Target, an Escherichia coli Rpn family recombination-promoting nuclease/putative transposase: MSRKKDKNTPTPHDAAFRAFMASPEVARDFVSLHLPEEYRQLCELSTLRLEPCTFVDQDLKQYACDALFSMKTVSSEDGYVYCLVEHQSTENAFMAFRMLRYAVAAMQRHFEQHKVLPLVIPM

Starting design, a 65-residue minibinder: DVFDEIFKLLEEYEENPDNKEGAVSKLLEMVEKFLKENDESDEEVKEVLEEVISRLKEIKKEIKQ

Predicted starting complex, target first:
């Protein structure tokens, strides 16, 4: 009977994915391809950054999404859009909770630094 | 769908950023309602939702400062 893998532990596939996304050209191509057009119009793609995708819960345990990107918006000098990338094959309600978890953690970190709330888009 | 509503709310905030407290308060209300409606949920789900609530409360407190 196989044990469930720790959902917050990166797999080798996740690590390879993040390594590819560390290349700015690869990351920009990925975001250009997968970001829905309505959001792409809001974003200044030339400002794309790969952000730290690791977070710490209240028990000081680390967890991470596959990748986290930020971009400035074209409409506001203080506007930011974050793109959450989560590559796991789980397509149930628990995946949705993980996306929410990552989104709000990213929002808090951004707010602590910039004092504005970003738009967060799951990809 | 709760997640669609949450992300739409962030989109509305981007269009009208002056109402940070309102946006965070609505998010908090939505997540708290979801936790209440899923009272028999997996403990891991409850921990995630409680973490989300805690972070939103911290953001809300900082907005008032």
């Amino acid at each position: 009977m196989s044990r469930k893998k720790d959902k917050n532990t990166p797999t080798p596939h996740d690590a390879a994915f993040r390594a590819f996304m560390a290349s700015p050209e690869v990351a920009r191509d990925f975001v250009s391809l997968h970001l829905p057009e309505e959001y792409r119009q809001l974003c200044e793609l030339s400002t794309l950054r790969l952000e730290p995708c690791t977070f710490v819960d209240q028990d000081l345990k680390q967890y991470a999404c596959d990748a986290l990107f930020s971009m400035k918006t074209v409409s506001s000098e203080d506007g930011y859009v974050y793109c959450l990338v989560e590559h796991q094959s789980t397509e149930n309600a628990f995946m949705a909770f993980r996306m929410l978890r990552y989104a709000v953690a990213a929002m808090q970190r951004h707010f602590e630094q910039h004092k504005v709330l970003p738009l967060v888009i799951p990809m | 769908d709760v997640f669609d509503e949450i992300f739409k709310l962030l989109e509305e905030y981007e269009e009208n950023p002056d109402n940070k407290e309102g946006a965070v308060s609505k998010l908090l209300e939505m997540v708290e309602k979801f936790l209440k409606e899923n009272d028999e949920s997996d403990e891991e789900v409850k921990e995630v939702l409680e973490e989300v609530i805690s972070r939103l409360k911290e953001i809300k407190k900082e907005i008032k400062q």

The site centers on a helical stretch of the target from A93 to E112, flanked by strand and loop residues around F55–Y63 and L117–P122. The binder has three helices and meets it mostly with the first and third. All structures and binding effects described here are computed, not measured. Substitutions are always in the binder.

The first mutant combines E11→S, F34→I, V48→N and E51→K, and is far less likely to bind, by the model. It has no reliable placement on the target. In the starting design, F34 and V48 rest on target F97, and E51 forms a salt bridge with target R101. A lysine facing that arginine could be repelled, though no single substitution can be blamed.

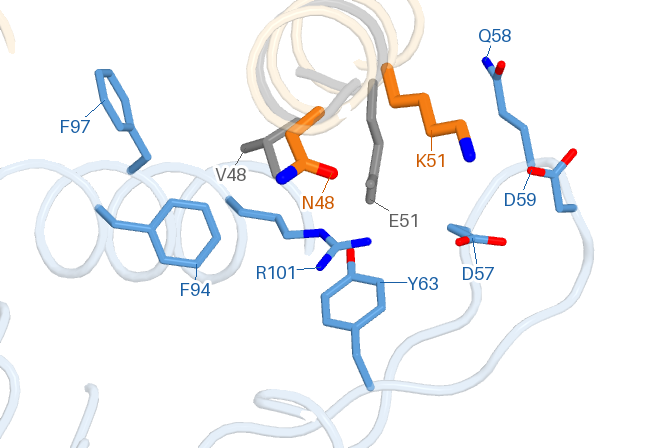
E51→K and V48→N laid onto the earlier pose near target D57, F97 and R101, with old side chains gray, new ones orange and target residues blue. In every panel, a dashed line is a polar contact in that particular model; a bond that most other predictions lack is treated as absent in the text.

R55→M alone gives a much poorer predicted binder, again without a dependable pose. In helix 3, R55 lies along target V104 and A105 and hydrogen-bonds to target Y63, Q108 and the V56 backbone. Methionine offers a long nonpolar chain but cannot donate those bonds, which suggests they matter.

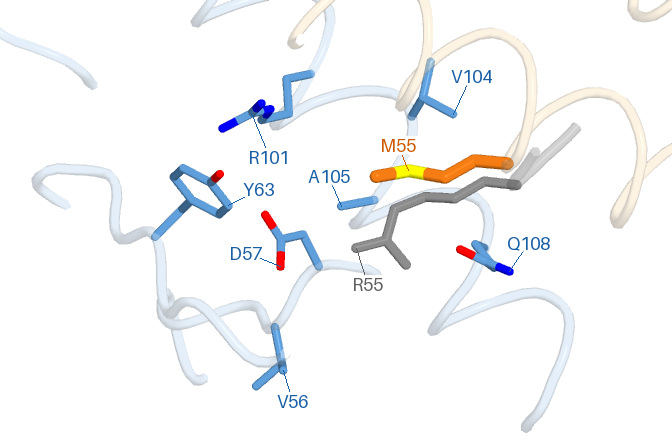
R55→M near target V56, Y63 and Q108.

I59→L, one turn further along, is disfavored by the calculation. Both isomers touch target Q108 and F111, so the contacts do not explain the difference.

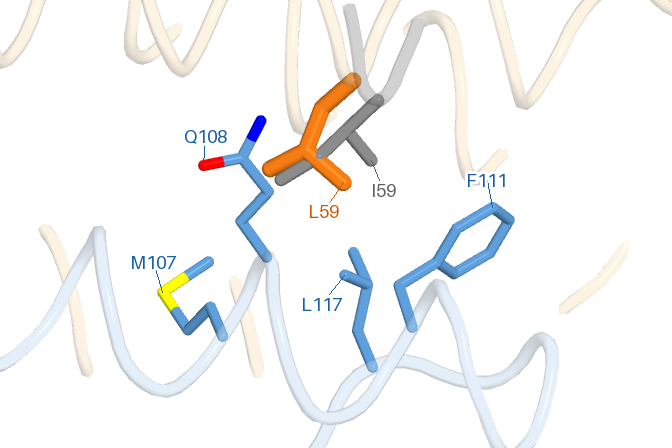
I59→L beside target Q108 and F111.

With F3→Y, the design is predicted to bind much better and becomes the running best. In helix 1, F3 contacts target A96, F97 and L100, whereas the tyrosine keeps only A96. Its hydroxyl may favor a more exposed position, but no new hydrogen bond appears to account for the gain.

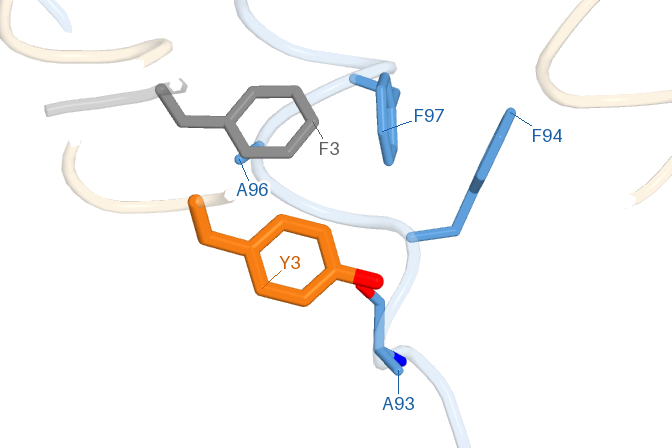
F3→Y near target A96 and F97, with the old binder laid onto the new pose.

V31→I makes a poorer predicted binder than the running best. The larger side chain turns a glancing contact between helix 2 and target L100 into a full one, so added contact alone is no guarantee of improvement.

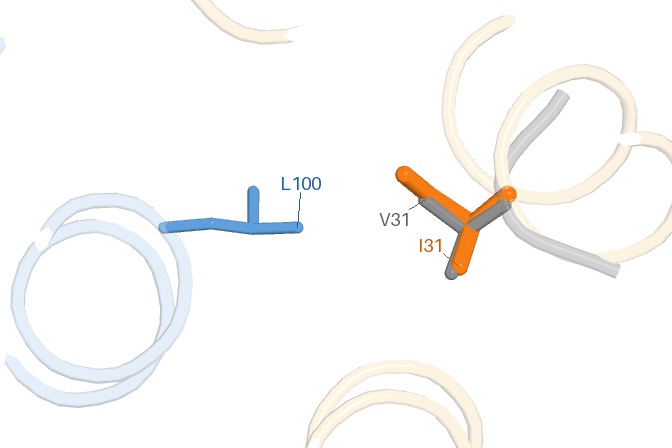
V31→I beside target L100.

F34→W leaves predicted binding about the same and is not kept. The helix 2 ring trades target F97 for L100, apparently exchanging one hydrophobic contact for a comparable one.

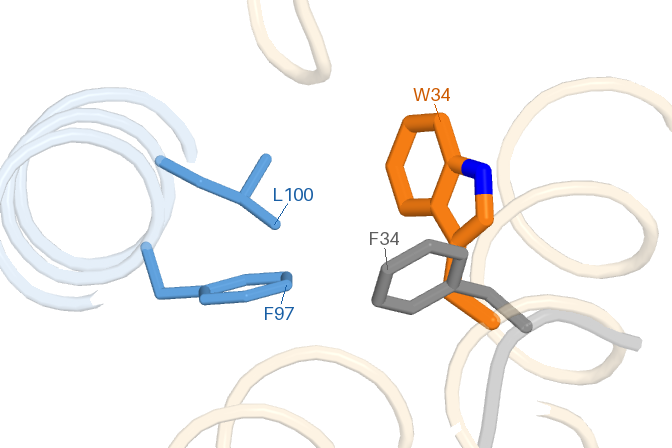
F34→W with target F97 and L100.

Together, Y3→F, I6→R, R55→E and L56→I are strongly disfavored by the calculation, which cannot place the mutant with confidence. The set undoes the tyrosine, puts a charge where I6 meets target L100, reshapes the contact with target V104 and removes the hydrogen-bond donors of R55. Several of these could contribute.

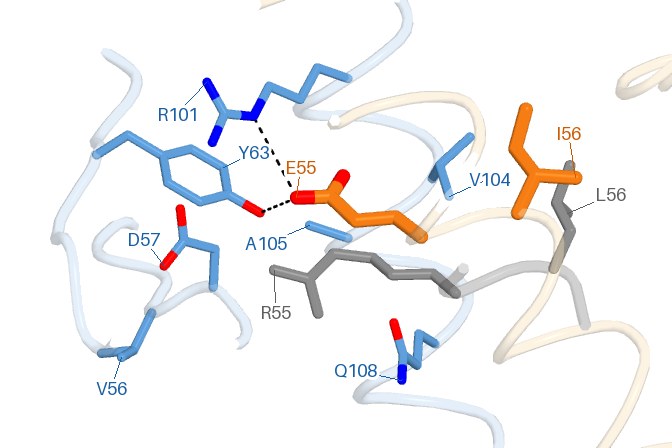
R55→E and L56→I near target Y63, V104 and Q108.

R55→W is predicted to bind far worse, and its pose is uncertain. Tryptophan has a donor, but its rigid ring probably cannot reach target V56, Y63 and Q108 as the flexible arginine does.

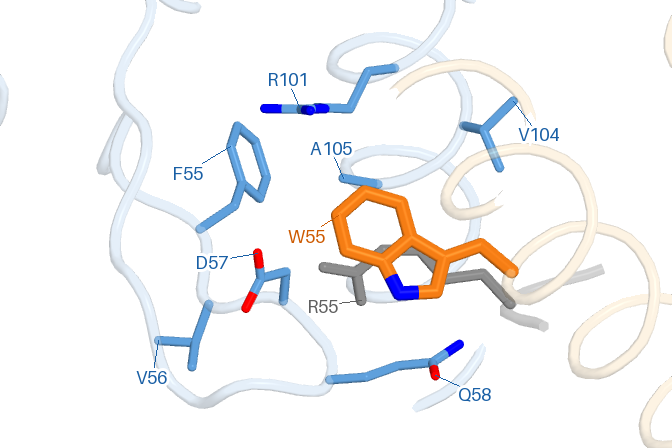
R55→W near target V56, R101 and V104.

The mutant carrying I6→E, Y13→W, E51→R and L56→F is much less likely to bind, by the model, and no credible pose emerges. It places an acid at the contact with target L100, a positive charge opposite target R101, and larger side chains at the contacts with target L117 and V104. Charge mismatch and crowding are both plausible causes.

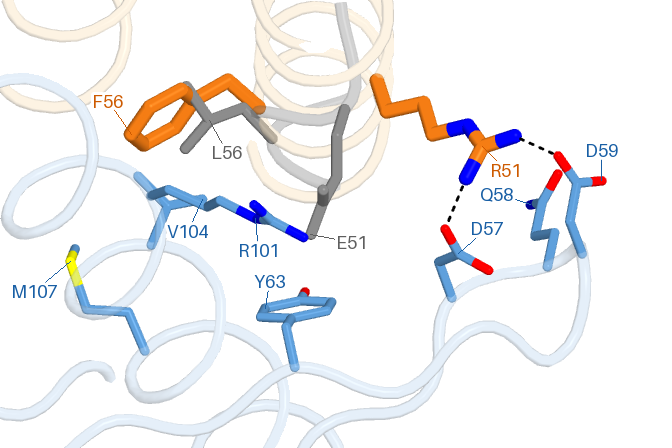
E51→R and L56→F near target D57, R101 and V104.

V48→I, E51→D, V52→I and E62→L together yield a better predicted binder, and all four enter the running best. I48 keeps the valine's contacts with target F94, F97 and R101, while I52 stays on target L100 and exchanges V104 for R101. The shorter D51 retains the hydrogen bond to target Y63 but loses the salt bridge to R101. L62 gives up a salt bridge to target K115 and remains against F111, a natural partner for leucine.

Elsewhere, binder V2 reaches target A93 and binder Y3 reaches target E91 and N92, while binder E58 loses its hydrogen bond to target Q108. Better hydrophobic fit may outweigh the lost polar contacts, but the credit belongs to the set.

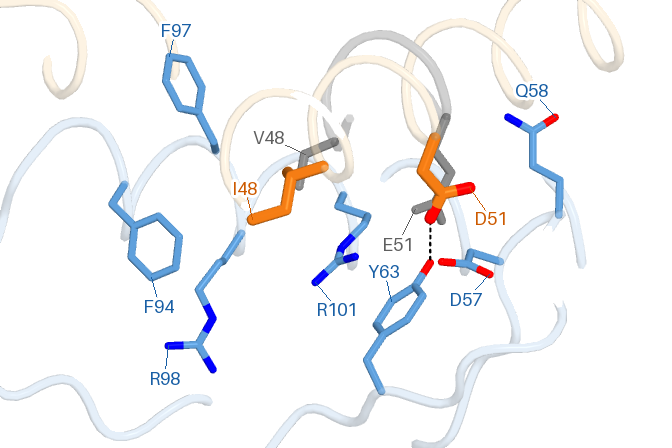
E51→D and V48→I near target Y63, F94, F97 and R101.

The calculation disfavors I59→F. The ring keeps the isoleucine's current partners, target M107, Q108 and L117, and adds F111. At the other end of the interface, binder V2 and Y3 lose their contacts with target E91–A93, so the added bulk may be nudging the whole binder.

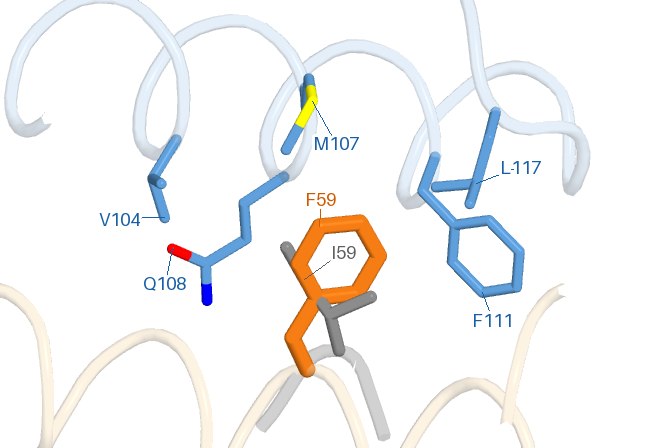
I59→F among target M107, Q108, F111 and L117.

Combining L27→A, F34→Y, L49→V and R55→A gives a far poorer predicted binder. Y34 and V49 still meet target F97, and A27 loses only a faint contact with target L100. A55 touches just target V104, with all the arginine's hydrogen bonds gone. That is the likeliest cause given the single substitutions at 55, although it is not isolated here.

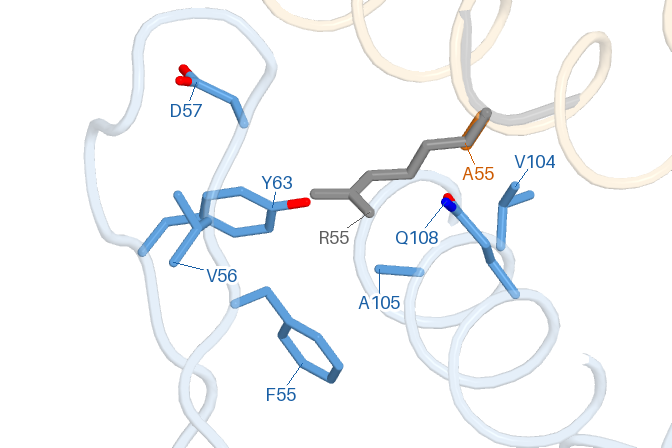
R55→A near target V56, Y63, V104 and Q108.

With I59→R, the binder is predicted to bind much worse. The arginine touches target F111 but leaves M107, Q108 and L117, and a restored salt bridge from binder D51 to target R101 does not compensate. This largely nonpolar patch seems ill suited to a charge, and the leucine and phenylalanine results suggest that shape counts too.

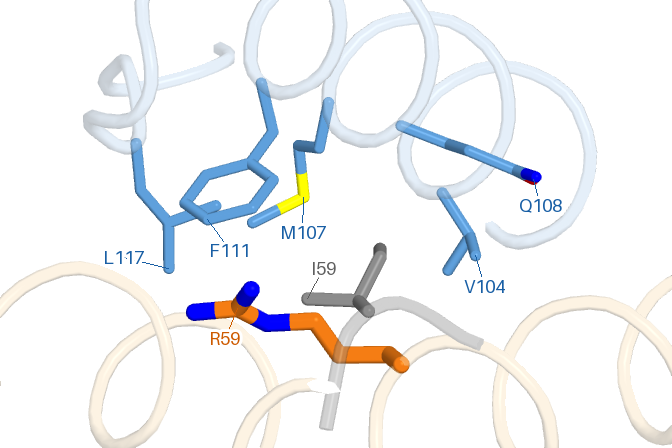
I59→R near target M107, F111 and L117.

V2→T, V24→I, L27→Y and E44→W make a mutant that is far less likely to bind, by the model. T2 moves from target A93 to A96 while keeping F97, and I24 gains a firmer contact with target L117. The new rings contribute little: Y27 only grazes target M107, and W44 makes less contact with target F94 than the glutamate does. Binder Y3 also leaves target E91 and N92, but the contacts point to no single cause.

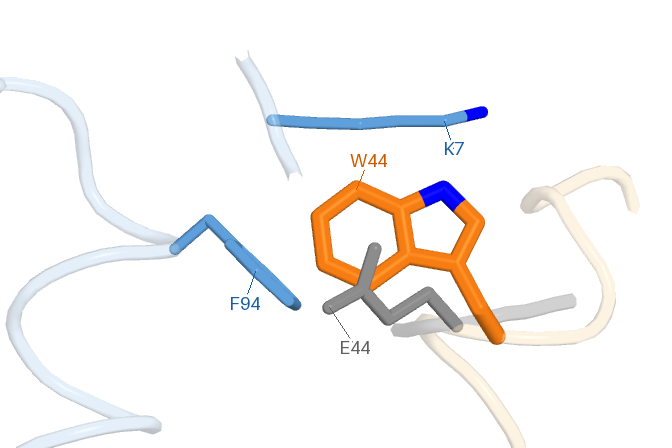
E44→W near target K7 and F94.

E14→N is favored by the calculation and joins the running best. Like the glutamate, this helix 1 asparagine lies against target L119 and I121, but it also reaches target Y39 and hydrogen-bonds to the V120 backbone. A short neutral amide probably suits this strand because it can pair with the backbone without holding a charge against nonpolar side chains. Nearby, binder L10 moves from target L100 to A103 and P122.

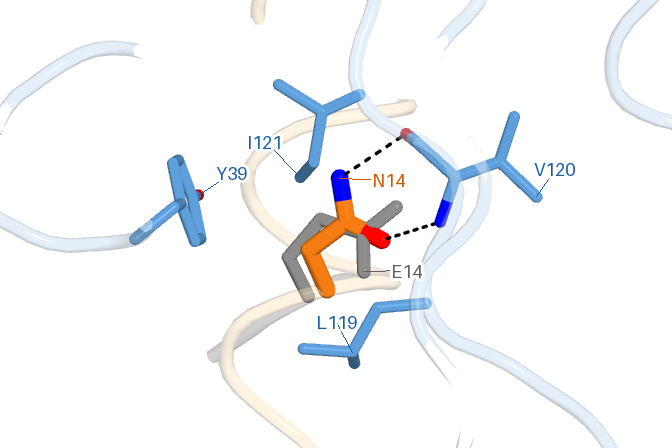
E14→N beside target Y39, L119, V120 and I121.

The set F7→Q, L10→P, F34→V and V45→T is predicted to bind worse, and the pose shifts. Q7 hydrogen-bonds to the target V120 backbone but gives up the ring's contacts with target A96, M99 and P122. P10 trades target A103 and P122 for M107, L117 and P118, and proline may also distort helix 1. V34 and T45 still touch target F97, though T45 loses F94. The effects cannot be separated.

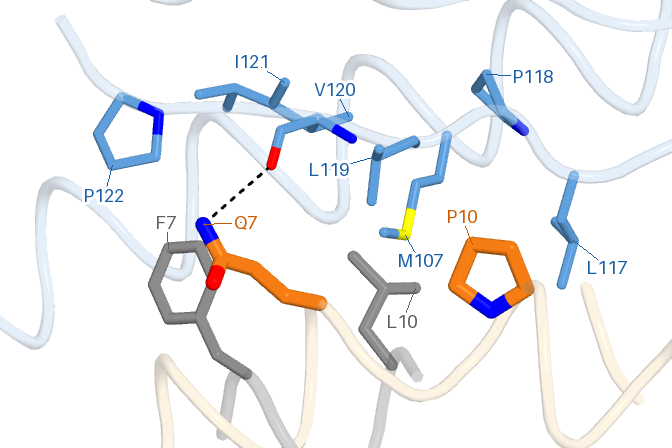
L10→P and F7→Q near target M107 and L117–P122, with the old binder laid onto the new pose.

The overall best carries F3→Y, E14→N, V48→I, E51→D, V52→I and E62→L. It is a far better predicted binder than the starting design, with a confidently modelled interface.

Final design: DVYDEIFKLLEEYNENPDNKEGAVSKLLEMVEKFLKENDESDEEVKEILEDIISRLKEIKKLIKQ

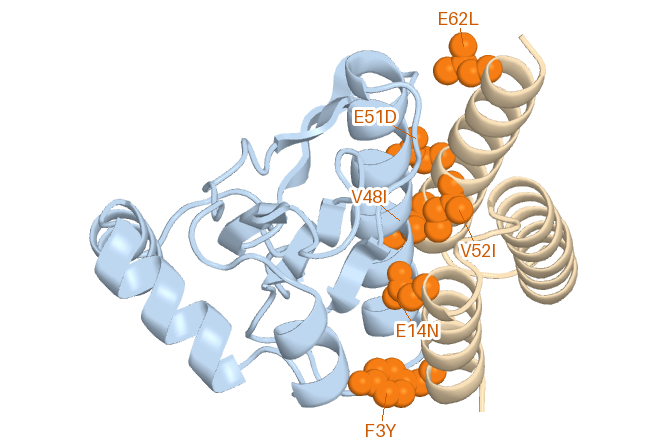
The final complex, with the target pale blue, the binder pale orange and side chains that differ from the start as orange spheres.

Against this target, the predictions favor a broad hydrophobic face with a few well-placed polar groups. In binder helix 3, position 55 needs arginine, which links target V56, Y63 and Q108. Position 59 prefers isoleucine against target M107, Q108 and L117. I48, D51, I52 and L62 are favored as a set, with the isoleucines along target F94–V104, the aspartate bonded to Y63 and the leucine on F111. In helix 1, the predictions favor tyrosine at 3 near target E91–A96 and asparagine at 14 against the V120 backbone, with nonpolar I6, F7 and L10 covering the surface between.

The clearest things to avoid are replacing binder R55 and putting a charge or an aromatic ring at 59. Positive charge at 51, any charge at 6 and proline at 10 are also suspect, though each appears only alongside other substitutions. Extra bulk at 31 or 34 in helix 2 brings no predicted benefit.